Scientist: A leucine near the end of a target helix, right beside an arginine, meets both chains of this antibody Fv. The target is a DUF5659 domain-containing protein from a Thorarchaeota archaeon, possibly just one domain of it. Numbering runs sequentially along each chain.

Target: MESYKTSDIVLAAYLRLSGCQIIGIEKEGRQGTFVFASVDESLIRTFGLGNATVEPVAFHGAIRQLTTSVRLVDA

Starting Fv: VH: EVQLVESGGGLVQPGGSLRLSCAASGFTSSNFADHWVRQAPGKGLEWVASIFTWIGLPSYADSVKGRFTISADTSKNTAYLQMNSLRAEDTAVYYCARIEFSDGDSGYLQPSDIYWGQGTLVTVSS VL: DIQMTQSPSSLSASVGDRVTITCRASQSISDNLAWYQQKPGKAPKLLIYSASTLRSGVPSRFSGSRSGTDFTLTISSLQPEDFATYYCQQLRLPSTFGQGTKVEIK

The two are predicted to dock like this:
Amino acid sequence: MESYKTSDIVLAAYLRLSGCQIIGIEKEGRQGTFVFASVDESLIRTFGLGNATVEPVAFHGAIRQLTTSVRLVDA
Amino acid sequence: EVQLVESGGGLVQPGGSLRLSCAASGFTSSNFADHWVRQAPGKGLEWVASIFTWIGLPSYADSVKGRFTISADTSKNTAYLQMNSLRAEDTAVYYCARIEFSDGDSGYLQPSDIYWGQGTLVTVSS
Amino acid sequence: DIQMTQSPSSLSASVGDRVTITCRASQSISDNLAWYQQKPGKAPKLLIYSASTLRSGVPSRFSGSRSGTDFTLTISSLQPEDFATYYCQQLRLPSTFGQGTKVEIK
């Protein structure tokens, strides 16, 4: 099982709301990269085609939670 | 009325294991981080582990990595510290603490209060 | 890891004295700093969070301030109940405490 990494917070929030598990955050300077245990490739494809949908309040909450996590993790 | 109650401390031989529990009650926030902090007899406070409950992401002090595991059961509002391969230097009072987070003016959550339990004693002695 | 250097390690003071305790972070922690008071046999008690925000119910003689990576806890007029050990904690992860400052009766 191979991990998936992204620094795109919009994609990361979508993946989290889709049930993917974050297992780590890697920082280089101020930039955070989210590490997921695994990600179904169909989610990546759906997002890349512009077909991803989210519940707006949950998405806003996920963005705030992920931003907070990046801010608190030591580089 | 908010409360954190630790349990599971006791006497254990080196190399042994214990699981500590931190039962929370009276809290209303859904965004919080649970921490374990220990204090050896006559010594200062030492952070041990934390877990952000919104993503389940743990963090550990170097002195306990690979031996201790923090977890949370949100349905029971309880955090756990599984301690394996215990050493004499792990002897301490173990406190749980909860940092609550709330919305602010920023695009991220702000800490808003920190609560502590009463502590539970772990003694590691041959 | 971010190191917190707390000073002094102990001090002697009289009731009514102004007391200043400092913590220095080895790198930026923004305002992610808490101050605690601890008495023997008791859990730490939160005084100040976010570097300078006084917790509800804590007497106004306590204050916290930040200048860059230098943080200060001030007790403007020491009271008999303030003789205790004080700790700072930086709240980024991994988190760390200062070594503590014991405030003793002169």

Colleague: That leucine is L72. Every structure and binding outcome here is a computational prediction, and none comes from an assay. Each design builds on the best so far, the parent.

Scientist: What does VH F52I do?

Colleague: It is expected to give a stronger binder, and becomes the parent. Isoleucine keeps the ring's contact with target L72, which VH W54 now also reaches, perhaps because it has more room.

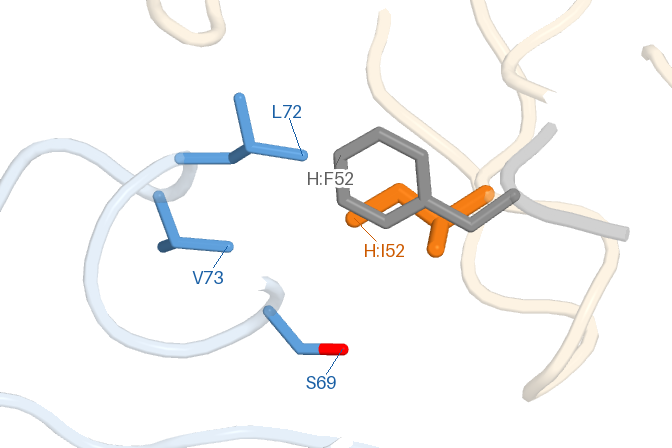
VH F52I near target S69, L72 and V73, with the old side chain gray, the new one orange and target residues blue. Here and below, any dashes link polar atoms that lie close in one sampled model; the text follows the consensus of the predictions, so the two can differ.

Scientist: And VH D103Y with VL R92H?

Colleague: Expect a much weaker binder. Tyrosine rests against target R64 without aspartate's salt bridge. Histidine hydrogen-bonds to target D74, but loses arginine's salt bridge there and its bond to the V73 backbone. Either lost charge could matter.

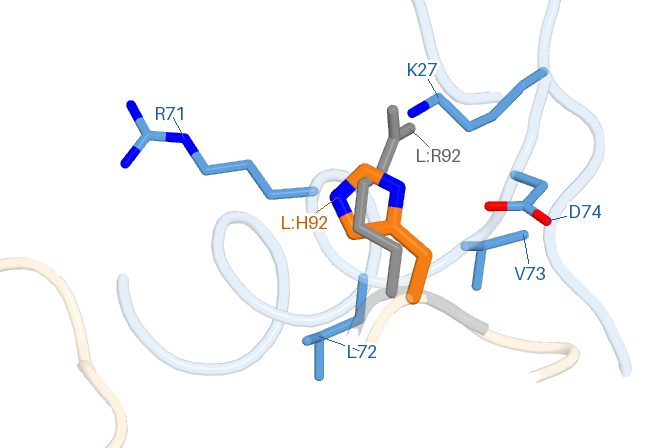
VL R92H near target K27 and R71 through D74.

Scientist: How about VH I52V with VL L93W?

Colleague: That design is expected to be a far weaker binder. The shorter valine only grazes target L72. Tryptophan lies against L72, but retains only that residue's backbone bond, losing leucine's bond to target D74. The two effects cannot be separated.

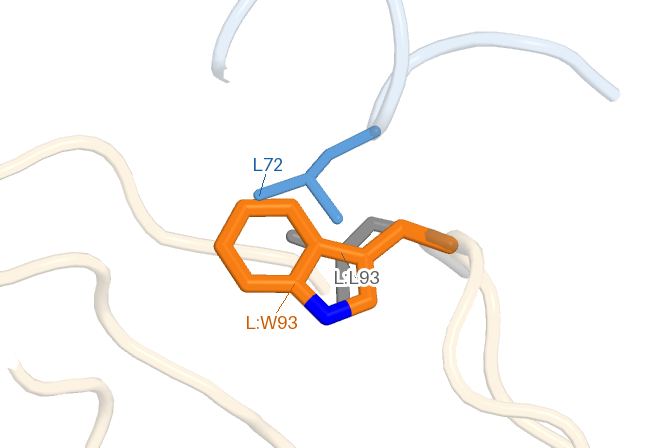
VL L93W beside target L72.

Scientist: What comes of VH L57F/F101L?

Colleague: The prediction is a much weaker binder. Position 57 shifts from target I25 to I23, G24 and V73. Leucine at 101 largely gives up the ring's contacts with target T68 and L72, plausibly leaving the helix poorly covered.

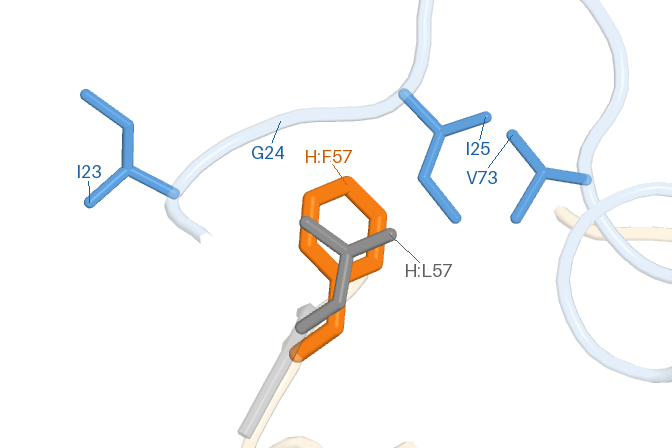
VH L57F among target I23, G24, I25 and V73.

Scientist: And VH G104T/L109F?

Colleague: Predicted binding is about unchanged, so the parent stays. Threonine preserves the backbone bond to target R64, and phenylalanine covers target R64, Q65 and T68 as leucine does. The added bulk finds no new partner.

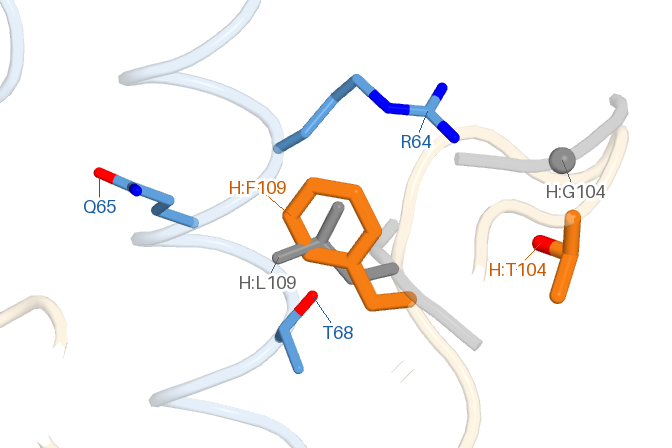
VH G104T/L109F with target R64, Q65 and T68.

Scientist: What about VH G56S with VL S30D?

Colleague: This is expected to be a stronger binder, and both replacements carry forward. Neither original residue steadily contacts the target. Aspartate now forms a salt bridge with target R71, while VH S56 still has no steady partner. The bridge is a tempting explanation, but this pair cannot establish it.

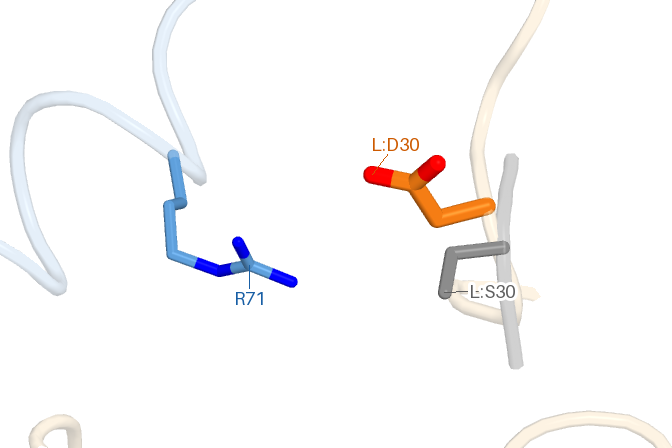
VL S30D beside target R71.

Scientist: How does VL L93G/P94V fare?

Colleague: A far weaker binder is expected. Glycine loses leucine's backbone bonds to target L72 and D74, and valine, like proline, only brushes the target. Both replacements free the backbone, so the loop may no longer hold its pairing shape.

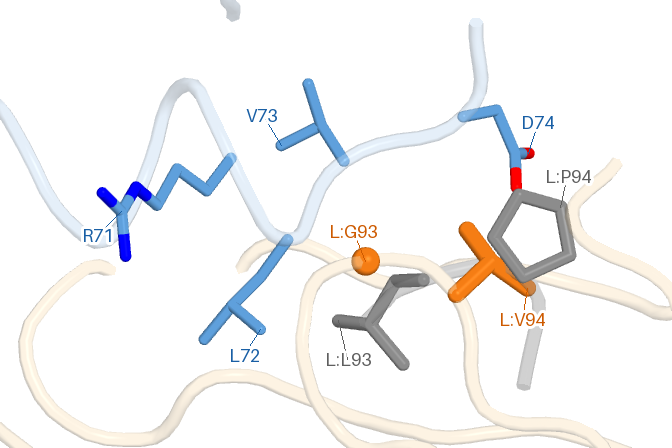
VL L93G/P94V near target R71 through D74, with the old binder overlaid on the new pose.

Scientist: And VH I52Y with VL R92W?

Colleague: It is modelled as a much weaker binder. Tyrosine still meets target L72, but VH W54 and F101 lose it. Tryptophan trades arginine's contacts with target V73 and D74 for R71 and L72. The large rings may crowd out their neighbours.

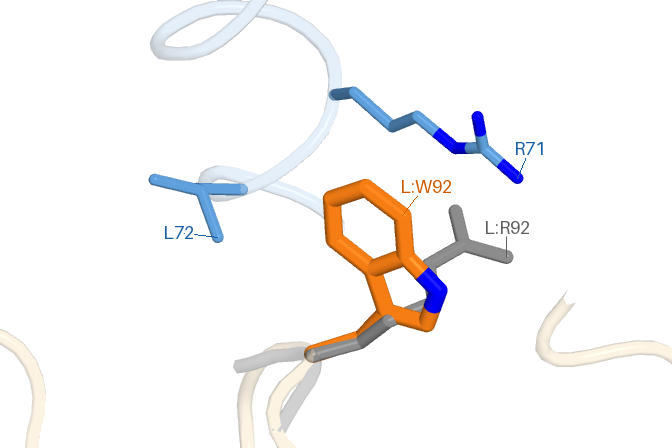
VL R92W near target R71 and L72, with the old binder overlaid on the new pose.

Scientist: What happens with VH F101I/G104W?

Colleague: Expect a far weaker binder. Isoleucine loses target L72 and scarcely reaches T68, while tryptophan loses glycine's backbone bond to target R64. VH Y108 also comes off target T67 and T68, suggesting a wider disturbance of the loop.

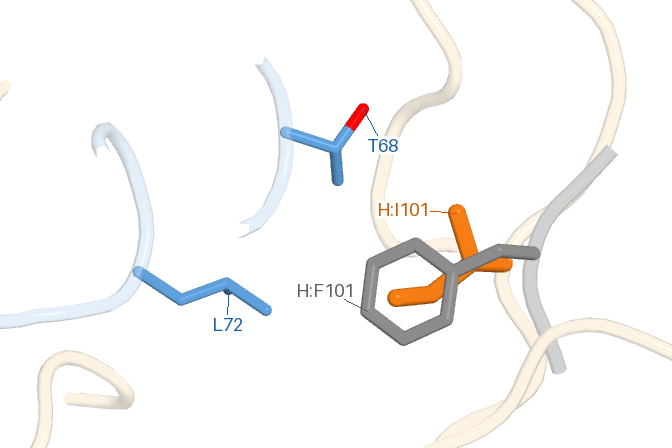
VH F101I near target T68 and L72.

Scientist: And VH A33V with VL R92K?

Colleague: The pair is expected to make a stronger binder and becomes the parent. Valine just reaches target L72, which alanine does not, and VH I52 gains target S69. Lysine gives up arginine's contacts with target V73 and D74 yet stays near the like-charged K27. Subtle repacking around valine may be what helps.

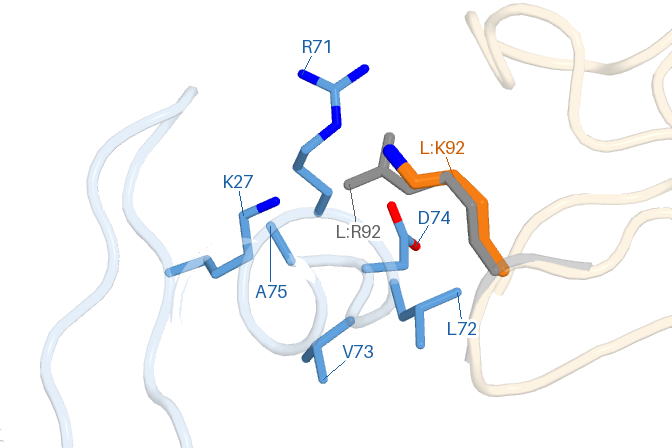
VL R92K near target K27 and R71 through A75.

Scientist: What does VL L91Y do?

Colleague: It leaves predicted binding about level and is not kept. Either side chain only skims target L72.

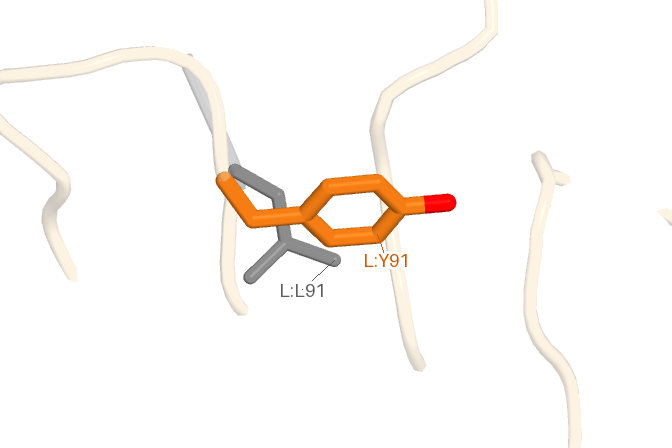
VL L91Y, with no target residue close enough to draw.

Scientist: And VH N31D?

Colleague: A comparable binder is expected, so the parent stands. Both residues hydrogen-bond to target Q65, a neutral partner that needs no countercharge.

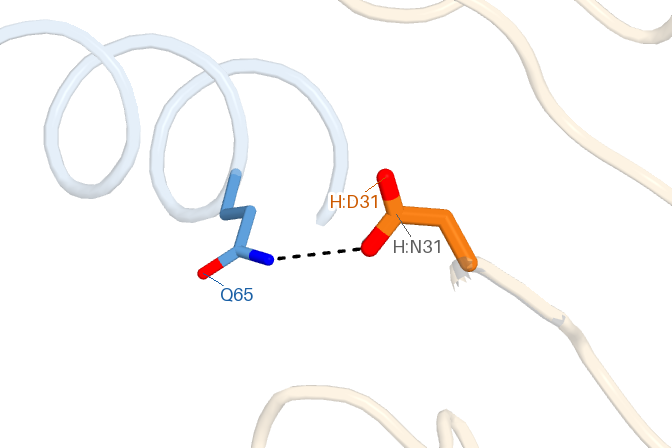
VH N31D beside target Q65.

Scientist: How about VH L57M/F101V?

Colleague: That is expected to be a much weaker binder. Methionine keeps target I25 and exchanges I23 for G24. Valine loses target L72 and nearly all contact with T68. Every design lacking VH F101 falls sharply, which implicates the ring, although each carries a second replacement.

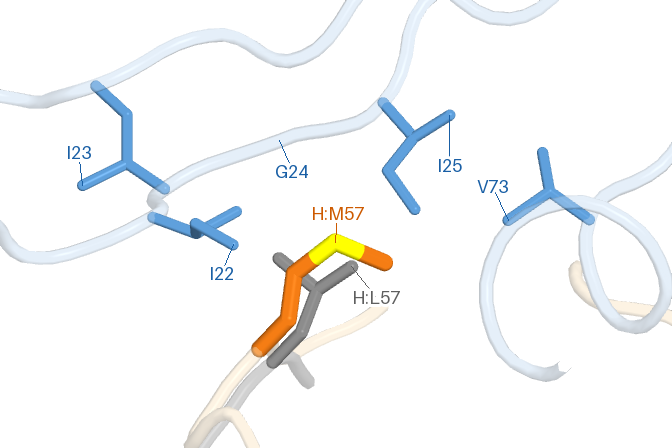
VH L57M near target I22 through I25 and V73.

Scientist: What about the reversal VL K92R?

Colleague: Expected binding is much the same, and lysine stays. Arginine adds bonds to the target backbone at R71 and V73 without evident benefit. This points to VH A33V as the likelier source of the earlier gain.

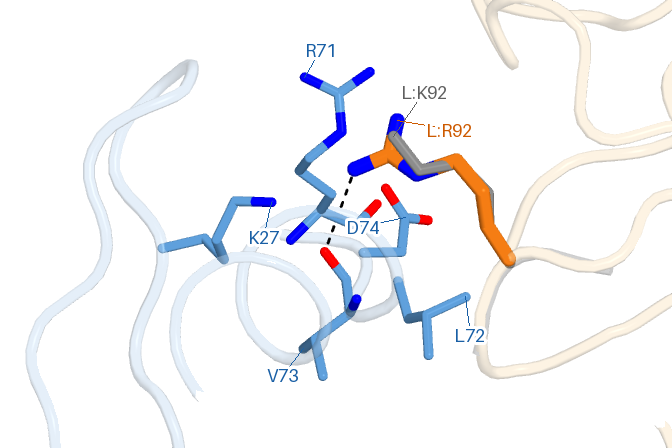
VL K92R near target K27 and R71 through D74.

Scientist: And VL N32D?

Colleague: It is predicted to roughly match the parent, which stays. Asparagine has no steady contact, whereas aspartate forms a salt bridge with target R71, and VL D30 regains its own bridge there. The cost of stripping water from these charges may offset their attraction.

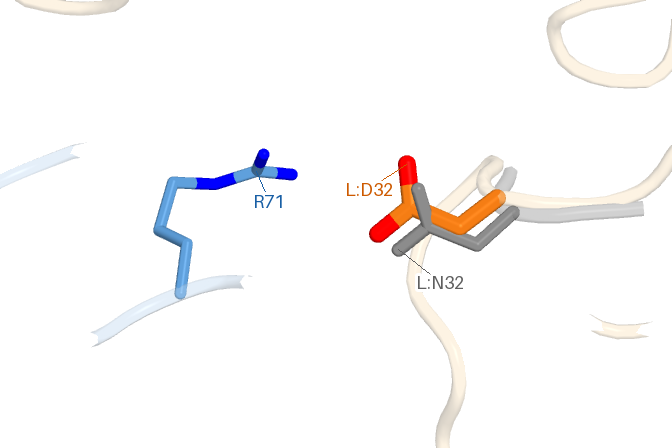
VL N32D beside target R71.

Scientist: What does VL D30S do?

Colleague: Little change in binding is expected, so aspartate remains. In this parent it hardly reaches target R71, and serine makes no steady contact. The earlier gain may therefore owe something to VH G56S, though contacts do not explain how, and the parent has since changed.

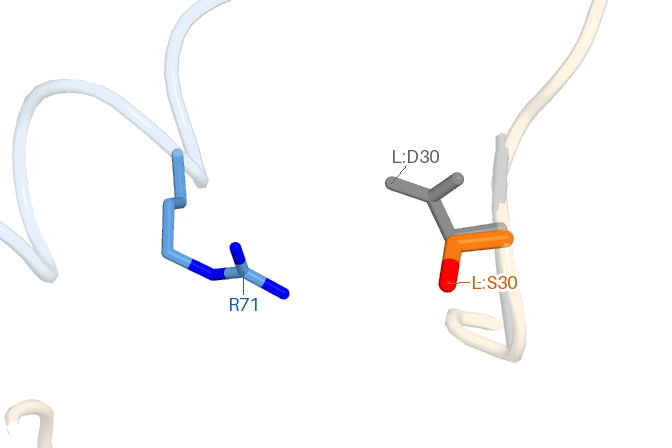
VL D30S near target R71.

Scientist: And VH Y108F with VL L93I?

Colleague: An equivalent binder is expected, and neither replacement is kept. Phenylalanine loses the hydrogen bond to target R71, but still covers T67, T68 and R71 and adds a backbone bond to R64. Isoleucine preserves the backbone pairing with target L72 and D74. The tyrosine hydroxyl looks dispensable.

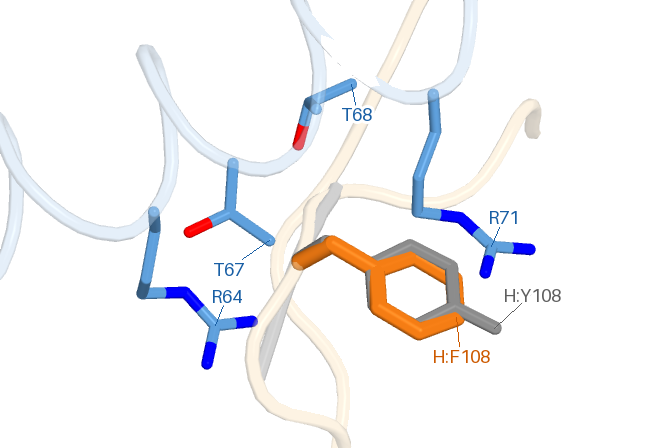
VH Y108F with target R64, T67, T68 and R71.

Scientist: How does VH L57K/Y108F fare?

Colleague: It is expected to be a far weaker binder. Phenylalanine makes the same contacts as in the previous design, so suspicion falls on lysine. It keeps target I25 but trades I23 for V73, probably placing a charge unfavourably against nonpolar side chains. VH I55 also loses target R16.

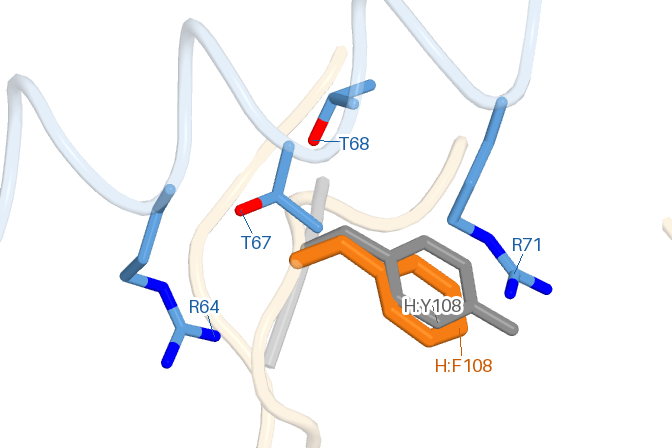
VH Y108F near target R64, T67, T68 and R71.

Scientist: Which design is best overall?

Colleague: The one carrying VH A33V/F52I/G56S and VL S30D/R92K, which is expected to be a much stronger binder than the start and has a confidently modelled interface.

Final Fv: VH: EVQLVESGGGLVQPGGSLRLSCAASGFTSSNFVDHWVRQAPGKGLEWVASIITWISLPSYADSVKGRFTISADTSKNTAYLQMNSLRAEDTAVYYCARIEFSDGDSGYLQPSDIYWGQGTLVTVSS VL: DIQMTQSPSSLSASVGDRVTITCRASQSIDDNLAWYQQKPGKAPKLLIYSASTLRSGVPSRFSGSRSGTDFTLTISSLQPEDFATYYCQQLKLPSTFGQGTKVEIK

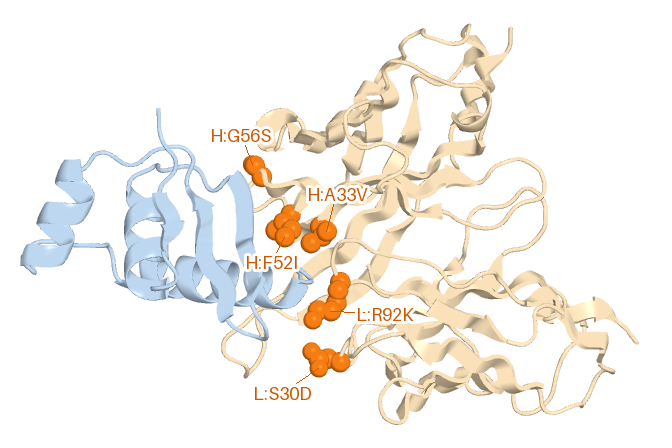
The whole final complex, target pale blue and binder pale orange, with side chains that differ from the start as orange spheres.

Scientist: So what does this target want from a binder?

Colleague: The predictions favour snug nonpolar cover over target T68 and L72, with tryptophan at VH 54, phenylalanine at VH 101, isoleucine at VH 52 and probably valine at VH 33. A ring at VH 108 and leucine or phenylalanine at VH 109 extend that cover along the helix, while VH L57 suits target I23 and I25.

Around this core, they favour VH D103 and nearby backbone groups facing target R64, lysine or arginine at VL 92, and leucine or isoleucine at VL 93, followed by proline, for backbone pairing with target L72 and D74. Extra salt bridges to target R71 bring no dependable gain.

They argue against shrinking VH F101, putting lysine at VH 57, crowding target L72 with more large rings, or loosening the VL loop at 93 and 94, though each of these cautions rests on paired replacements.